A tyrosine on a loop, with a glycine and a lysine just before it, marks one edge of a binding site otherwise built mostly from β-strands. The target is an NTP pyrophosphohydrolase from Streptococcus sanguinis, possibly a single domain of it, and the binder is a nanobody. All interfaces here are computer-generated, and their effects on binding are predicted rather than measured.

Target: MTVKLISHTLIEKEGKYLLIKRSKIKRGLPNVYPSYWDIPGGSVEENELPREAALREAMEEVNQKILIDKIIHEDSQFDASKDTVFTRLVYAGRITEQRDIILVP

Starting nanobody: QVQLQESGGGLVQPGGSLRLSCAASGSIFNVIFLGWYRQVPGKERELVATIFKDGDMRFADSARGRFTISRGNAKNTVYLQMNNLKPEDTAVYYCWSFGLLPFATQTWGQGTQVTVSS

Folding the sequences together gives this model.
């Protein structure tokens, strides 16, 4: 049984939350839920800390440099088909400098 | 999964008050936050207020100082107290939840009409 970490950040700016639309294919693999609106985030990679993954995913997915304020949610679920426990860490964050927002279709 | 039921909308005079309620049921353990959006016909929904699991709150500039958000005793009901209402607050108000089920999931209520007219 494997444990994998997933980091997400709920990014707030001027009373709005920055969401992304998940594509069918990400990093050569199909997304689990294509065409869903989601908060930025993804798997914590090897040799990467969960907060580093949150920062990386914000830059990759929405082109934003953020400051993480705090963790706001944690949960875990077992996926029997993958023999894996997925643990999700959700942070609250805010943008540290103004950049163009790029929404991934 | 998660079901949201709004109530409390209606017609009110400028300067008046209304209290909206949102009852959440279903798979609420994974709900990260609950909040309120509003929509004027022909425009996109806009955030009004949010309350997080830890009680932290966020407000749009248009609502700050006039609206408050709170949870009921059972934590599955959220209230929006709207004071000093203005005609520009006229909209359909939607309860909204955000959770991870199994990944990010938004849930919307059916909406409740708020009309502020002189």
């Amino acid at each position: 049984m494997t444990v994998k970490l997933i980091s997400h950040t709920l990014i707030e700016k001027e009373g709005k939350y920055l969401l992304i639309k998940r594509s069918k294919i990400k990093r050569g693999l199909p997304n689990v839920y294509p065409s869903y609106w989601d908060i930025p985030g993804g798997s914590v990679e090897e040799n990467e800390l969960p907060r580093e993954a949150a920062l990386r995913e914000a830059m990759e997915e929405v082109n934003q440099k953020i400051l993480i304020d705090k963790i706001i949610h944690e949960d875990s679920q077992f996926d029997a088909s993958k023999d894996t426990v997925f643990t999700r860490l959700v942070y609250a964050g805010r943008i540290t400098e103004q950049r163009d927002i790029i929404l991934v279709p | 999964q998660v079901q949201l039921q709004e109530s409390g909308g209606g017609l009110v005079q400028p300067g008046g008050s209304l209290r909206l309620s949102c009852a959440a049921s279903g798979s609420i353990f994974n709900v990260i936050f609950l909040g309120w959006y509003r929509q004027v016909p022909g425009k996109e929904r806009e955030l009004v207020a949010t309350i997080f699991k830890d009680g932290d709150m966020r407000f749009a500039d248009s609502a700050r100082g006039r609206f408050t958000i709170s949870r009921g005793n059972a934590k599955n009901t959220v209230y929006l107290q709207m004071n000093n209402l203005k005609p520009e607050d006229t909209a359909v108000y939607y309860c909204w939840s955000f959770g991870l089920l199994p990944f990010a999931t938004q849930t919307w209520g059916q909406g409740t009409q708020v009309t502020v007219s002189s």

Numbering runs sequentially along each chain, without an antibody scheme. Initially, binder F33 and W96 rest on that tyrosine, target Y17. Binder D54 and D56 pair with target K70, while CDR3 reaches target D38, I39 and R88. Each mutant is built on, and compared with, the best design so far, called the incumbent.

## Mutant 1: I32F/F103I

With I32F/F103I in place, the binder is predicted to match the incumbent. In CDR1, F32 keeps the isoleucine's contacts with target I72 and H73 and adds L10, I39 and V90. In CDR3, I103 still meets target Y33 and also reaches R22, Y36 and D38. The broader contact brings no net benefit, and neither change is kept.

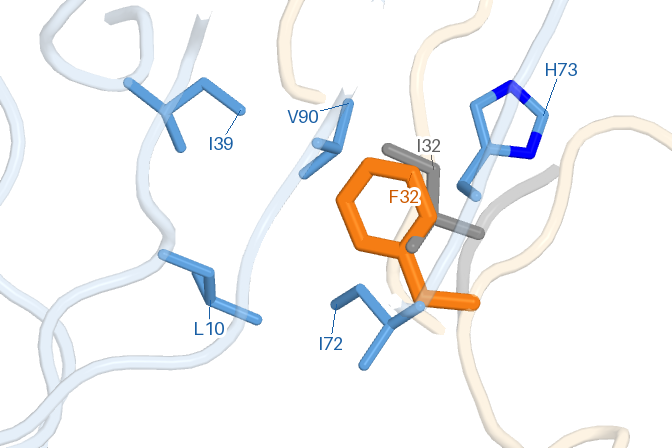
I32F beside target L10, I39, I72, H73 and V90, with the old side chain gray, the new one orange and target residues blue. Each close-up shows one of several predicted models, with close polar atoms joined by dashes; the discussion ignores those that don't recur across predictions.

## Mutant 2: L101S

Once L101S is introduced, predicted binding is neither tighter nor weaker. The CDR3 leucine has no persistent contact with the target, and serine only grazes target R88. This side chain appears to contribute little, and the incumbent stands.

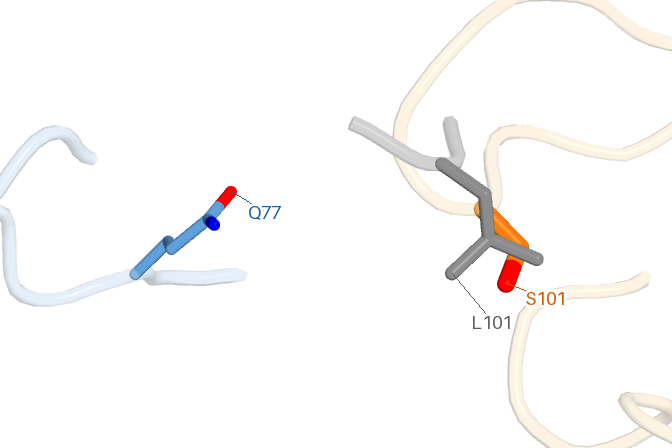
L101S with target Q77.

## Mutant 3: F29K

Under F29K, the modelled interaction is essentially unaffected. The CDR1 phenylalanine just brushes target H73, and lysine finds no lasting partner. Although binder D56 gains packing against target K70, position 29 seems too peripheral to matter, and the change is dropped.

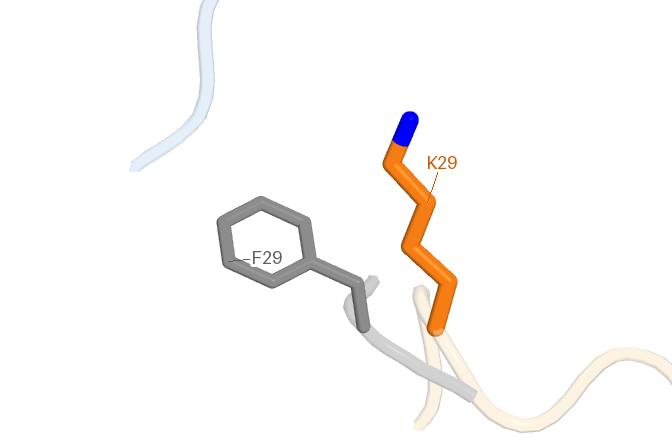
F29K, with no target residue near enough to draw.

## Mutant 4: F33V

Should the binder carry F33V, its affinity is expected to rise. The CDR1 phenylalanine lies against target L10 and Y17, which valine scarcely reaches. Meanwhile, binder framework residue Y37 gains a hydrogen bond to the backbone of target G15. Removing the ring may let the nanobody settle better against this loop. F33V enters the incumbent.

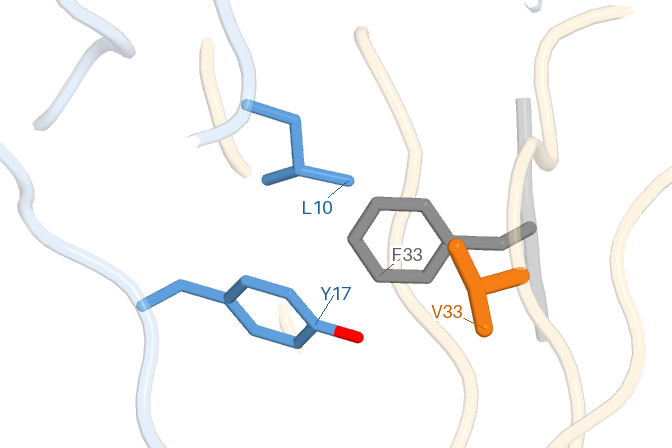
F33V with target L10 and Y17.

## Mutant 5: R58Y

R58Y is predicted to weaken binding. The CDR2 arginine only skims target E12, whereas tyrosine packs against it and forms a hydrogen bond. Binder T50 and Q106 also engage target Y17 and L19, respectively, but binder Y37 loses its bond to target G15. That loss, or the removal of positive charge near an acidic residue, may outweigh the gains. R58 stays.

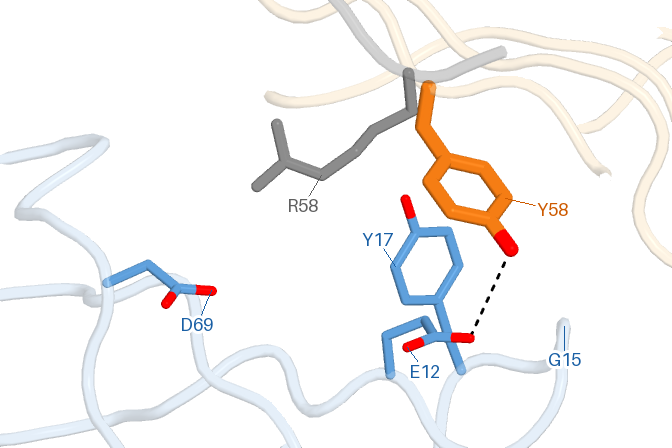
R58Y with target E12, G15, Y17 and D69.

## Mutant 6: D54V/F98L

Carrying D54V/F98L, the binder is expected to engage the target more readily. In CDR2, position 54 trades a salt bridge with target K70 for nonpolar contact with I72. In CDR3, L98 retains the phenylalanine's contacts with target L10 and L19 but gives up I39.

Elsewhere, binder T50 and F52 engage target Y17 and binder Q106 meets target L19, while binder I32 leaves target I72 and the bond from binder Y37 to target G15 disappears. Aliphatic side chains plausibly suit these hydrophobic strand residues, but neither change can be credited alone. Both are carried forward.

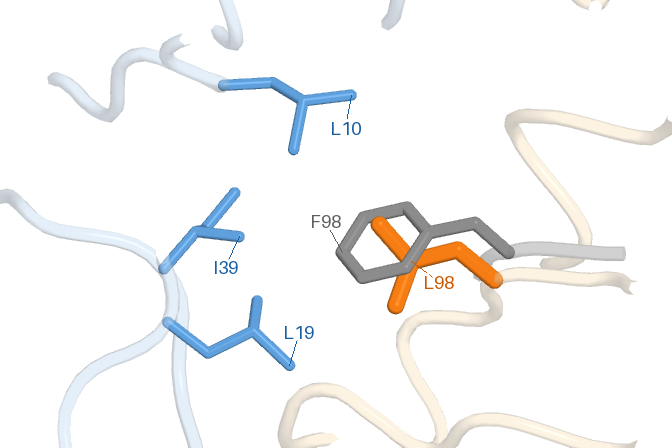
F98L with target L10, L19 and I39.

## Mutant 7: I32L

With I32L, the binder performs on a par with the incumbent in the prediction. Either isomer rests on target H73. Binder V33 gains contact with target Y17, while binder E44 loses a salt bridge to target K16. Position 32 appears tolerant of different hydrophobic shapes, and isoleucine remains.

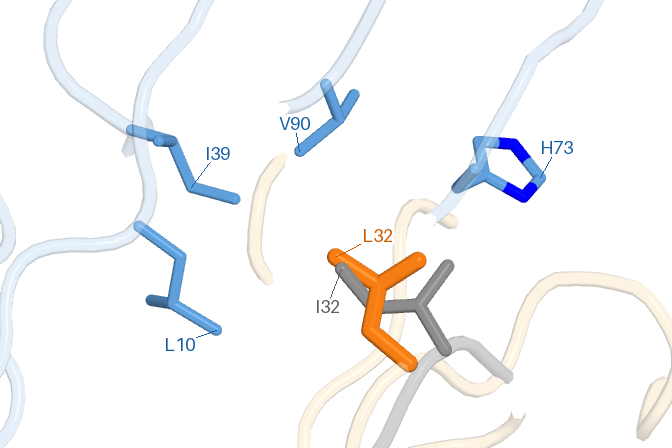
I32L with target L10, I39, H73 and V90.

## Mutant 8: R58E/L100G

Once R58E/L100G is introduced, the modelled binder becomes far weaker. In the incumbent, R58 now forms a salt bridge with target D69, and glutamate pairs with target K70 instead. In CDR3, glycine abandons the leucine's packing on target I39 and R88. New contacts from binder K53 and L101 to the target's H73–D75 stretch do not compensate. Charge reversal, lost packing or both could be responsible, and the pair is discarded.

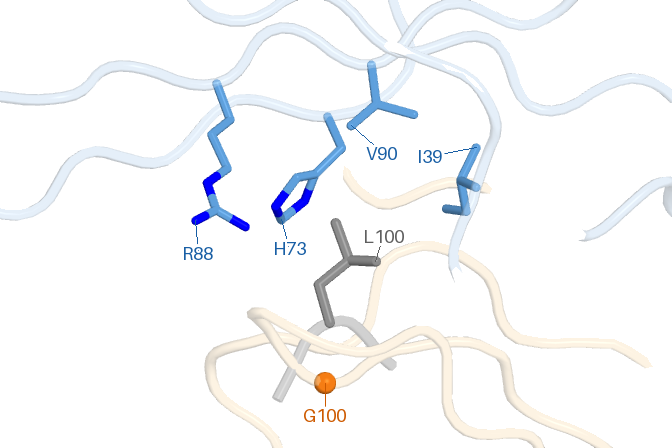
L100G with target I39, H73, R88 and V90.

## Mutant 9: V54Y

Under V54Y, the computed interaction is about as favourable as before. Tyrosine extends the valine's contact with target I72 to the flanking I71 and H73. There is apparently room for a ring but no reward for it, so valine stays.

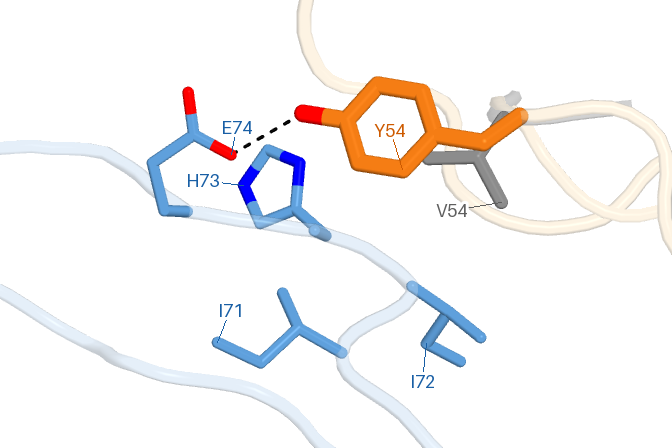
V54Y with target I71, I72, H73 and E74.

## Mutant 10: Q106V

Should the binder carry Q106V, its predicted affinity holds steady. The CDR3 glutamine lies against target L19, which the shorter valine hardly reaches. Binder Y37 regains its bond to target G15 as binder F52 leaves target Y17. These shifts may offset one another, and the incumbent is unchanged.

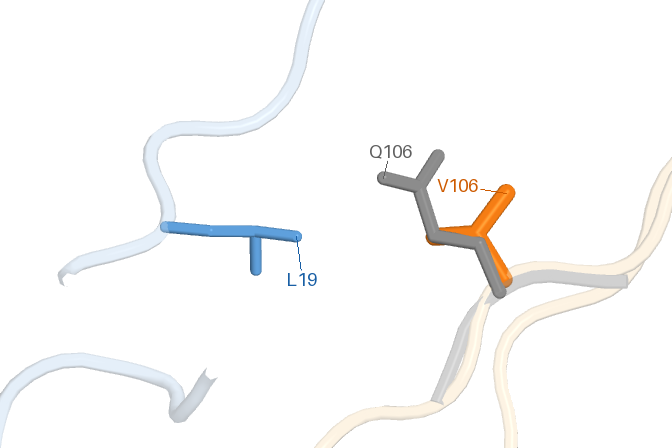
Q106V with target L19.

## Mutant 11: T50K

T50K is predicted to weaken binding sharply. Like the CDR2 threonine, lysine packs on and hydrogen-bonds to target Y17, and it adds a salt bridge with target E12. However, binder L47 comes away from target G15 and binder F52 from target Y17, although binder Y37, L98 and L101 gain contacts. A long, charged side chain may crowd this region or be costly to shield from water. T50 is retained.

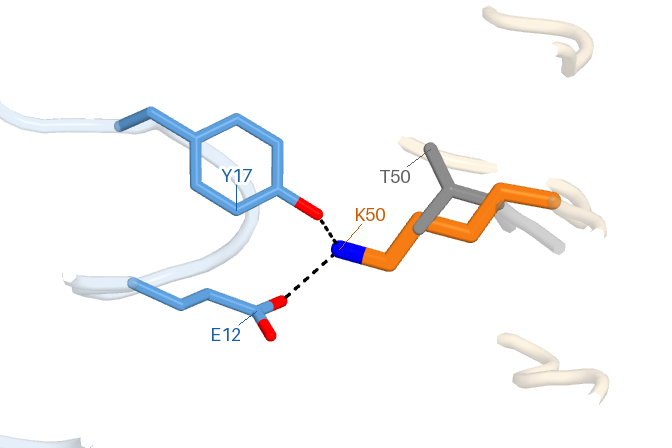
T50K with target E12 and Y17.

## Mutant 12: F103W

Bearing F103W, the binder is expected to bind much as before. Both rings lie on target Y36, and binder V33 picks up contact with target Y17. Phenylalanine seems to supply enough surface already, and it is kept.

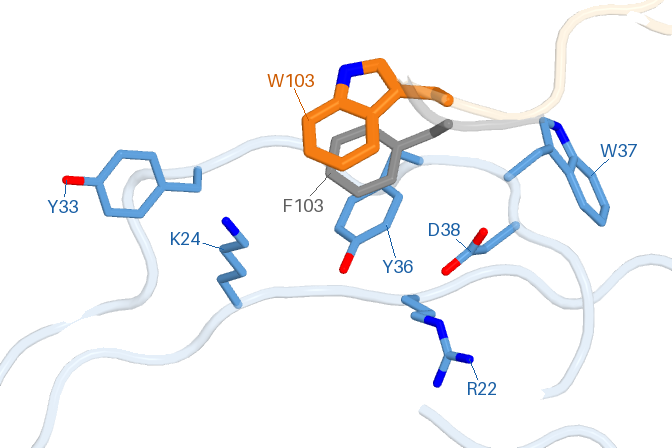
F103W with target R22, K24, Y33, Y36, W37 and D38.

## Mutant 13: P102R

With P102R in place, the binder is predicted to outperform the incumbent. The CDR3 proline's backbone hydrogen bond to target R88 is lost, and arginine makes only glancing contact there. Further away, binder L47 forms a backbone-to-backbone hydrogen bond with target G15 and binder E44 packs on target K16, while binder F52 leaves target Y17. The arginine's own contacts do not explain the gain, though releasing the proline's constraint may let the framework seat better. P102R joins the incumbent.

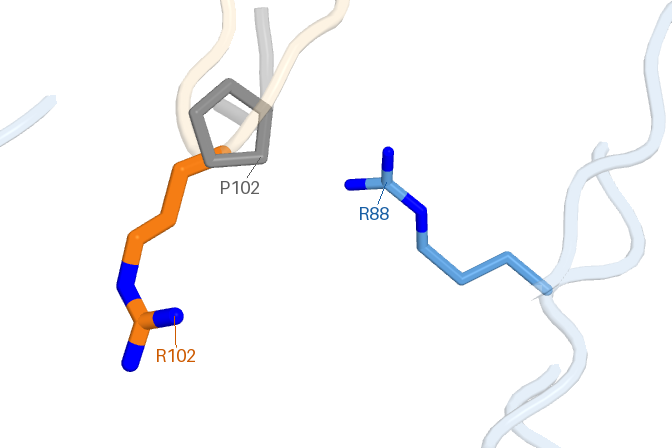
P102R with target R88.

## Mutant 14: L100D/A104G

Once L100D/A104G is introduced, predicted binding becomes much weaker. Aspartate loses the leucine's hold on target I39 and R88 and forms no stable salt bridge with that arginine. In CDR3, A104 packs on target D38 and shares a backbone hydrogen bond with target W37, whereas glycine only brushes target Y36 and W37.

The binder shifts position, losing the contacts that E44 and L47 had just gained, along with that between binder F52 and target A92. Despite new packing elsewhere, CDR3 seems to have lost its anchoring, through either change or both. Neither is kept.

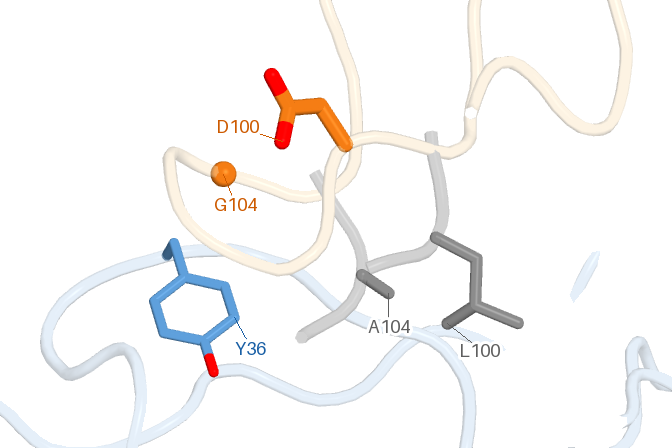
A104G and L100D with target Y36, the old binder overlaid on the new pose.

## Mutant 15: R58Y/A104I

Under R58Y/A104I, the modelled interaction is strongly disfavoured. Tyrosine gives up the salt bridge with target D69 for contact with target E12. I104 preserves the backbone bond to target W37 and packs on W37, D38 and I39, but binder L100 loses target I39. R58Y was already unfavourable in an earlier background, so crowding at position 104 is only a possible contributor. The incumbent stands.

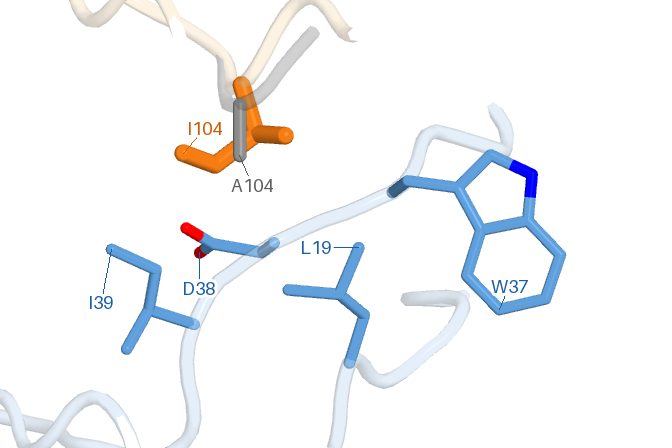
A104I with target L19, W37, D38 and I39.

## Mutant 16: F103G

Should the binder carry F103G, its affinity is expected to fall. Glycine cannot replace the ring on target Y36 and merely skirts Y36, W37 and D38. Binder L100 rearranges around target R88 and V90, and binder F52 returns to target Y17, but binder E44 and L47 lose the contacts gained with P102R. Since tryptophan is tolerated, position 103 probably needs a substantial side chain. F103 stays.

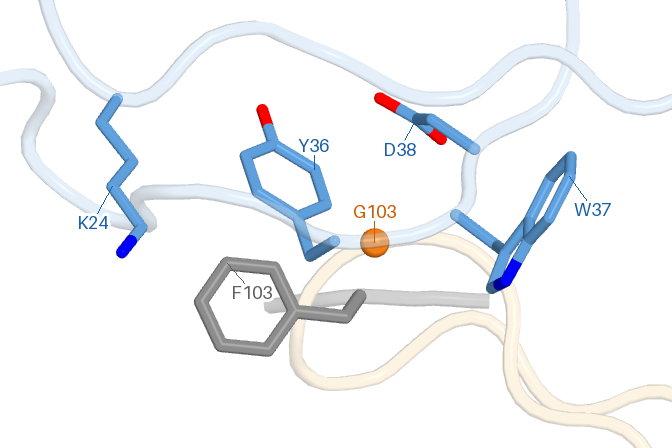
F103G with target K24, Y36, W37 and D38.

## Mutant 17: D56N

D56N is predicted to weaken binding. Asparagine, similar in size to the CDR2 aspartate, still packs on target K70 but cannot form the salt bridge. With no other contact altered, the negative charge is the likely source of the difference, and D56 is retained.

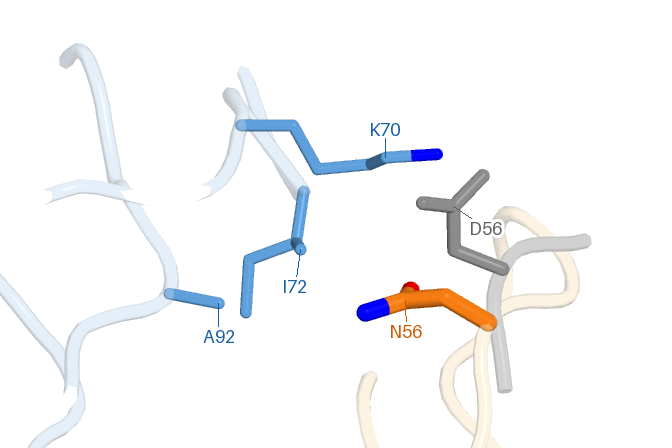
D56N with target K70, I72 and A92.

## Mutant 18: K53N

Carrying K53N, the binder is expected to engage the target as before. This CDR2 lysine hydrogen-bonds to target H73 in the starting design, but has no lasting contact in the incumbent. Asparagine makes none either, which probably explains the indifference. The change is not adopted.

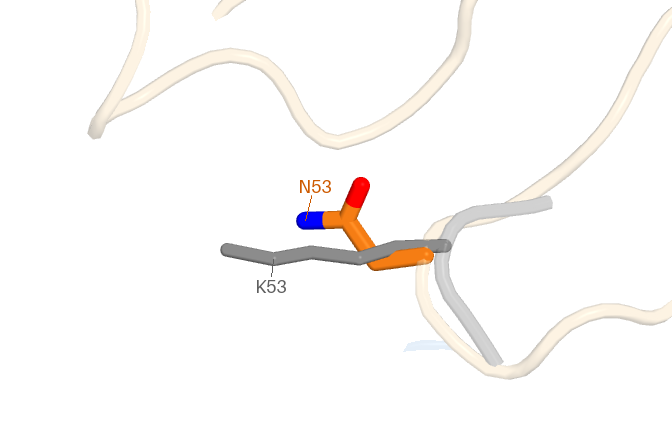
K53N, with no target residue within drawing range.

## Mutant 19: A104L

With A104L in place, the binder is predicted to fall far short of the incumbent. Leucine keeps the backbone bond to target W37 and spreads over target L19, W37, D38 and I39. At the same time, binder L98 loses target L19 and binder L100 loses target I39. The larger side chain appears to displace its own neighbours, echoing A104I, this time without a second change. Alanine stays.

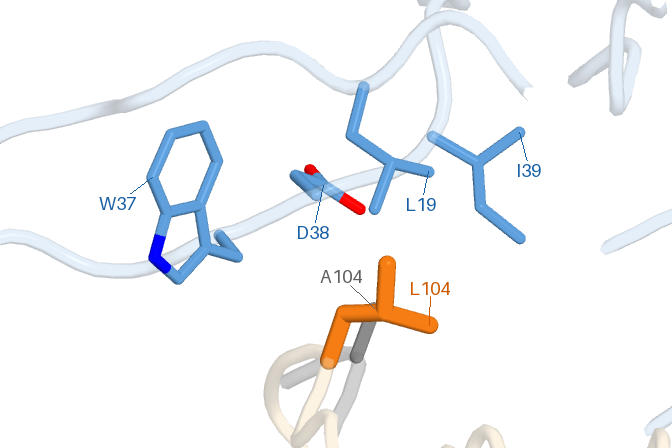
A104L with target L19, W37, D38 and I39.

## Final design

The best design overall carries F33V/D54V/F98L/P102R. It is predicted to bind far better than the starting nanobody, with moderate confidence in the modelled interface.

Final nanobody: QVQLQESGGGLVQPGGSLRLSCAASGSIFNVIVLGWYRQVPGKERELVATIFKVGDMRFADSARGRFTISRGNAKNTVYLQMNNLKPEDTAVYYCWSLGLLRFATQTWGQGTQVTVSS

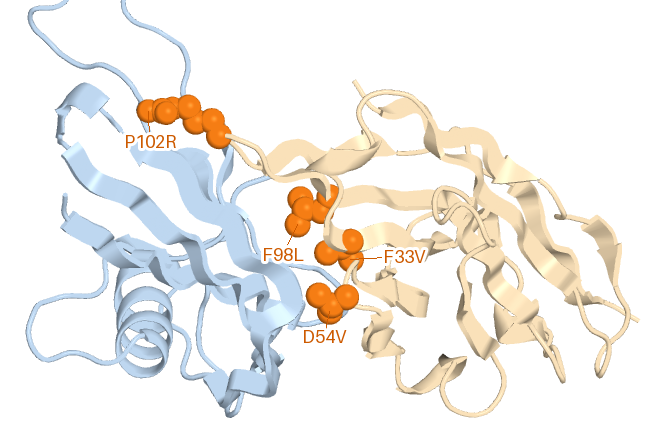
The final complex, with the target pale blue, the binder pale orange and side chains that differ from the start as orange spheres.

## What the predictions favour

At the target's G15–Y17 loop, the predictions favour a close approach by binder Y37, E44, L47, T50 and W96, using both backbone and side-chain contacts. Compact residues suit this region: valine over phenylalanine at binder position 33, and threonine over lysine at 50.

Target D69 and K70 are best met by complementary charges, with arginine at binder position 58 and aspartate at 56. Beside them, target I72 takes hydrophobic contact from binder F52 and from valine or tyrosine at 54.

In CDR3, L98 covers target L10 and L19, and L100 covers target I39 and R88, although the evidence for both comes from paired changes. Position 103 favours a bulky side chain against target Y36. Position 104 favours alanine, which pairs with the backbone of target W37 while leaving room for its neighbours. Arginine is preferred to proline at 102, apparently indirectly. Binder positions 29, 32, 53, 101 and 106 tolerate the substitutions tried.

The predictions argue against bulk at 104, lysine at 50, glycine at 103, and removing the charge at 56 or 58. Extra contacts, even a salt bridge, offer no assured gain on this target, particularly when they displace existing packing.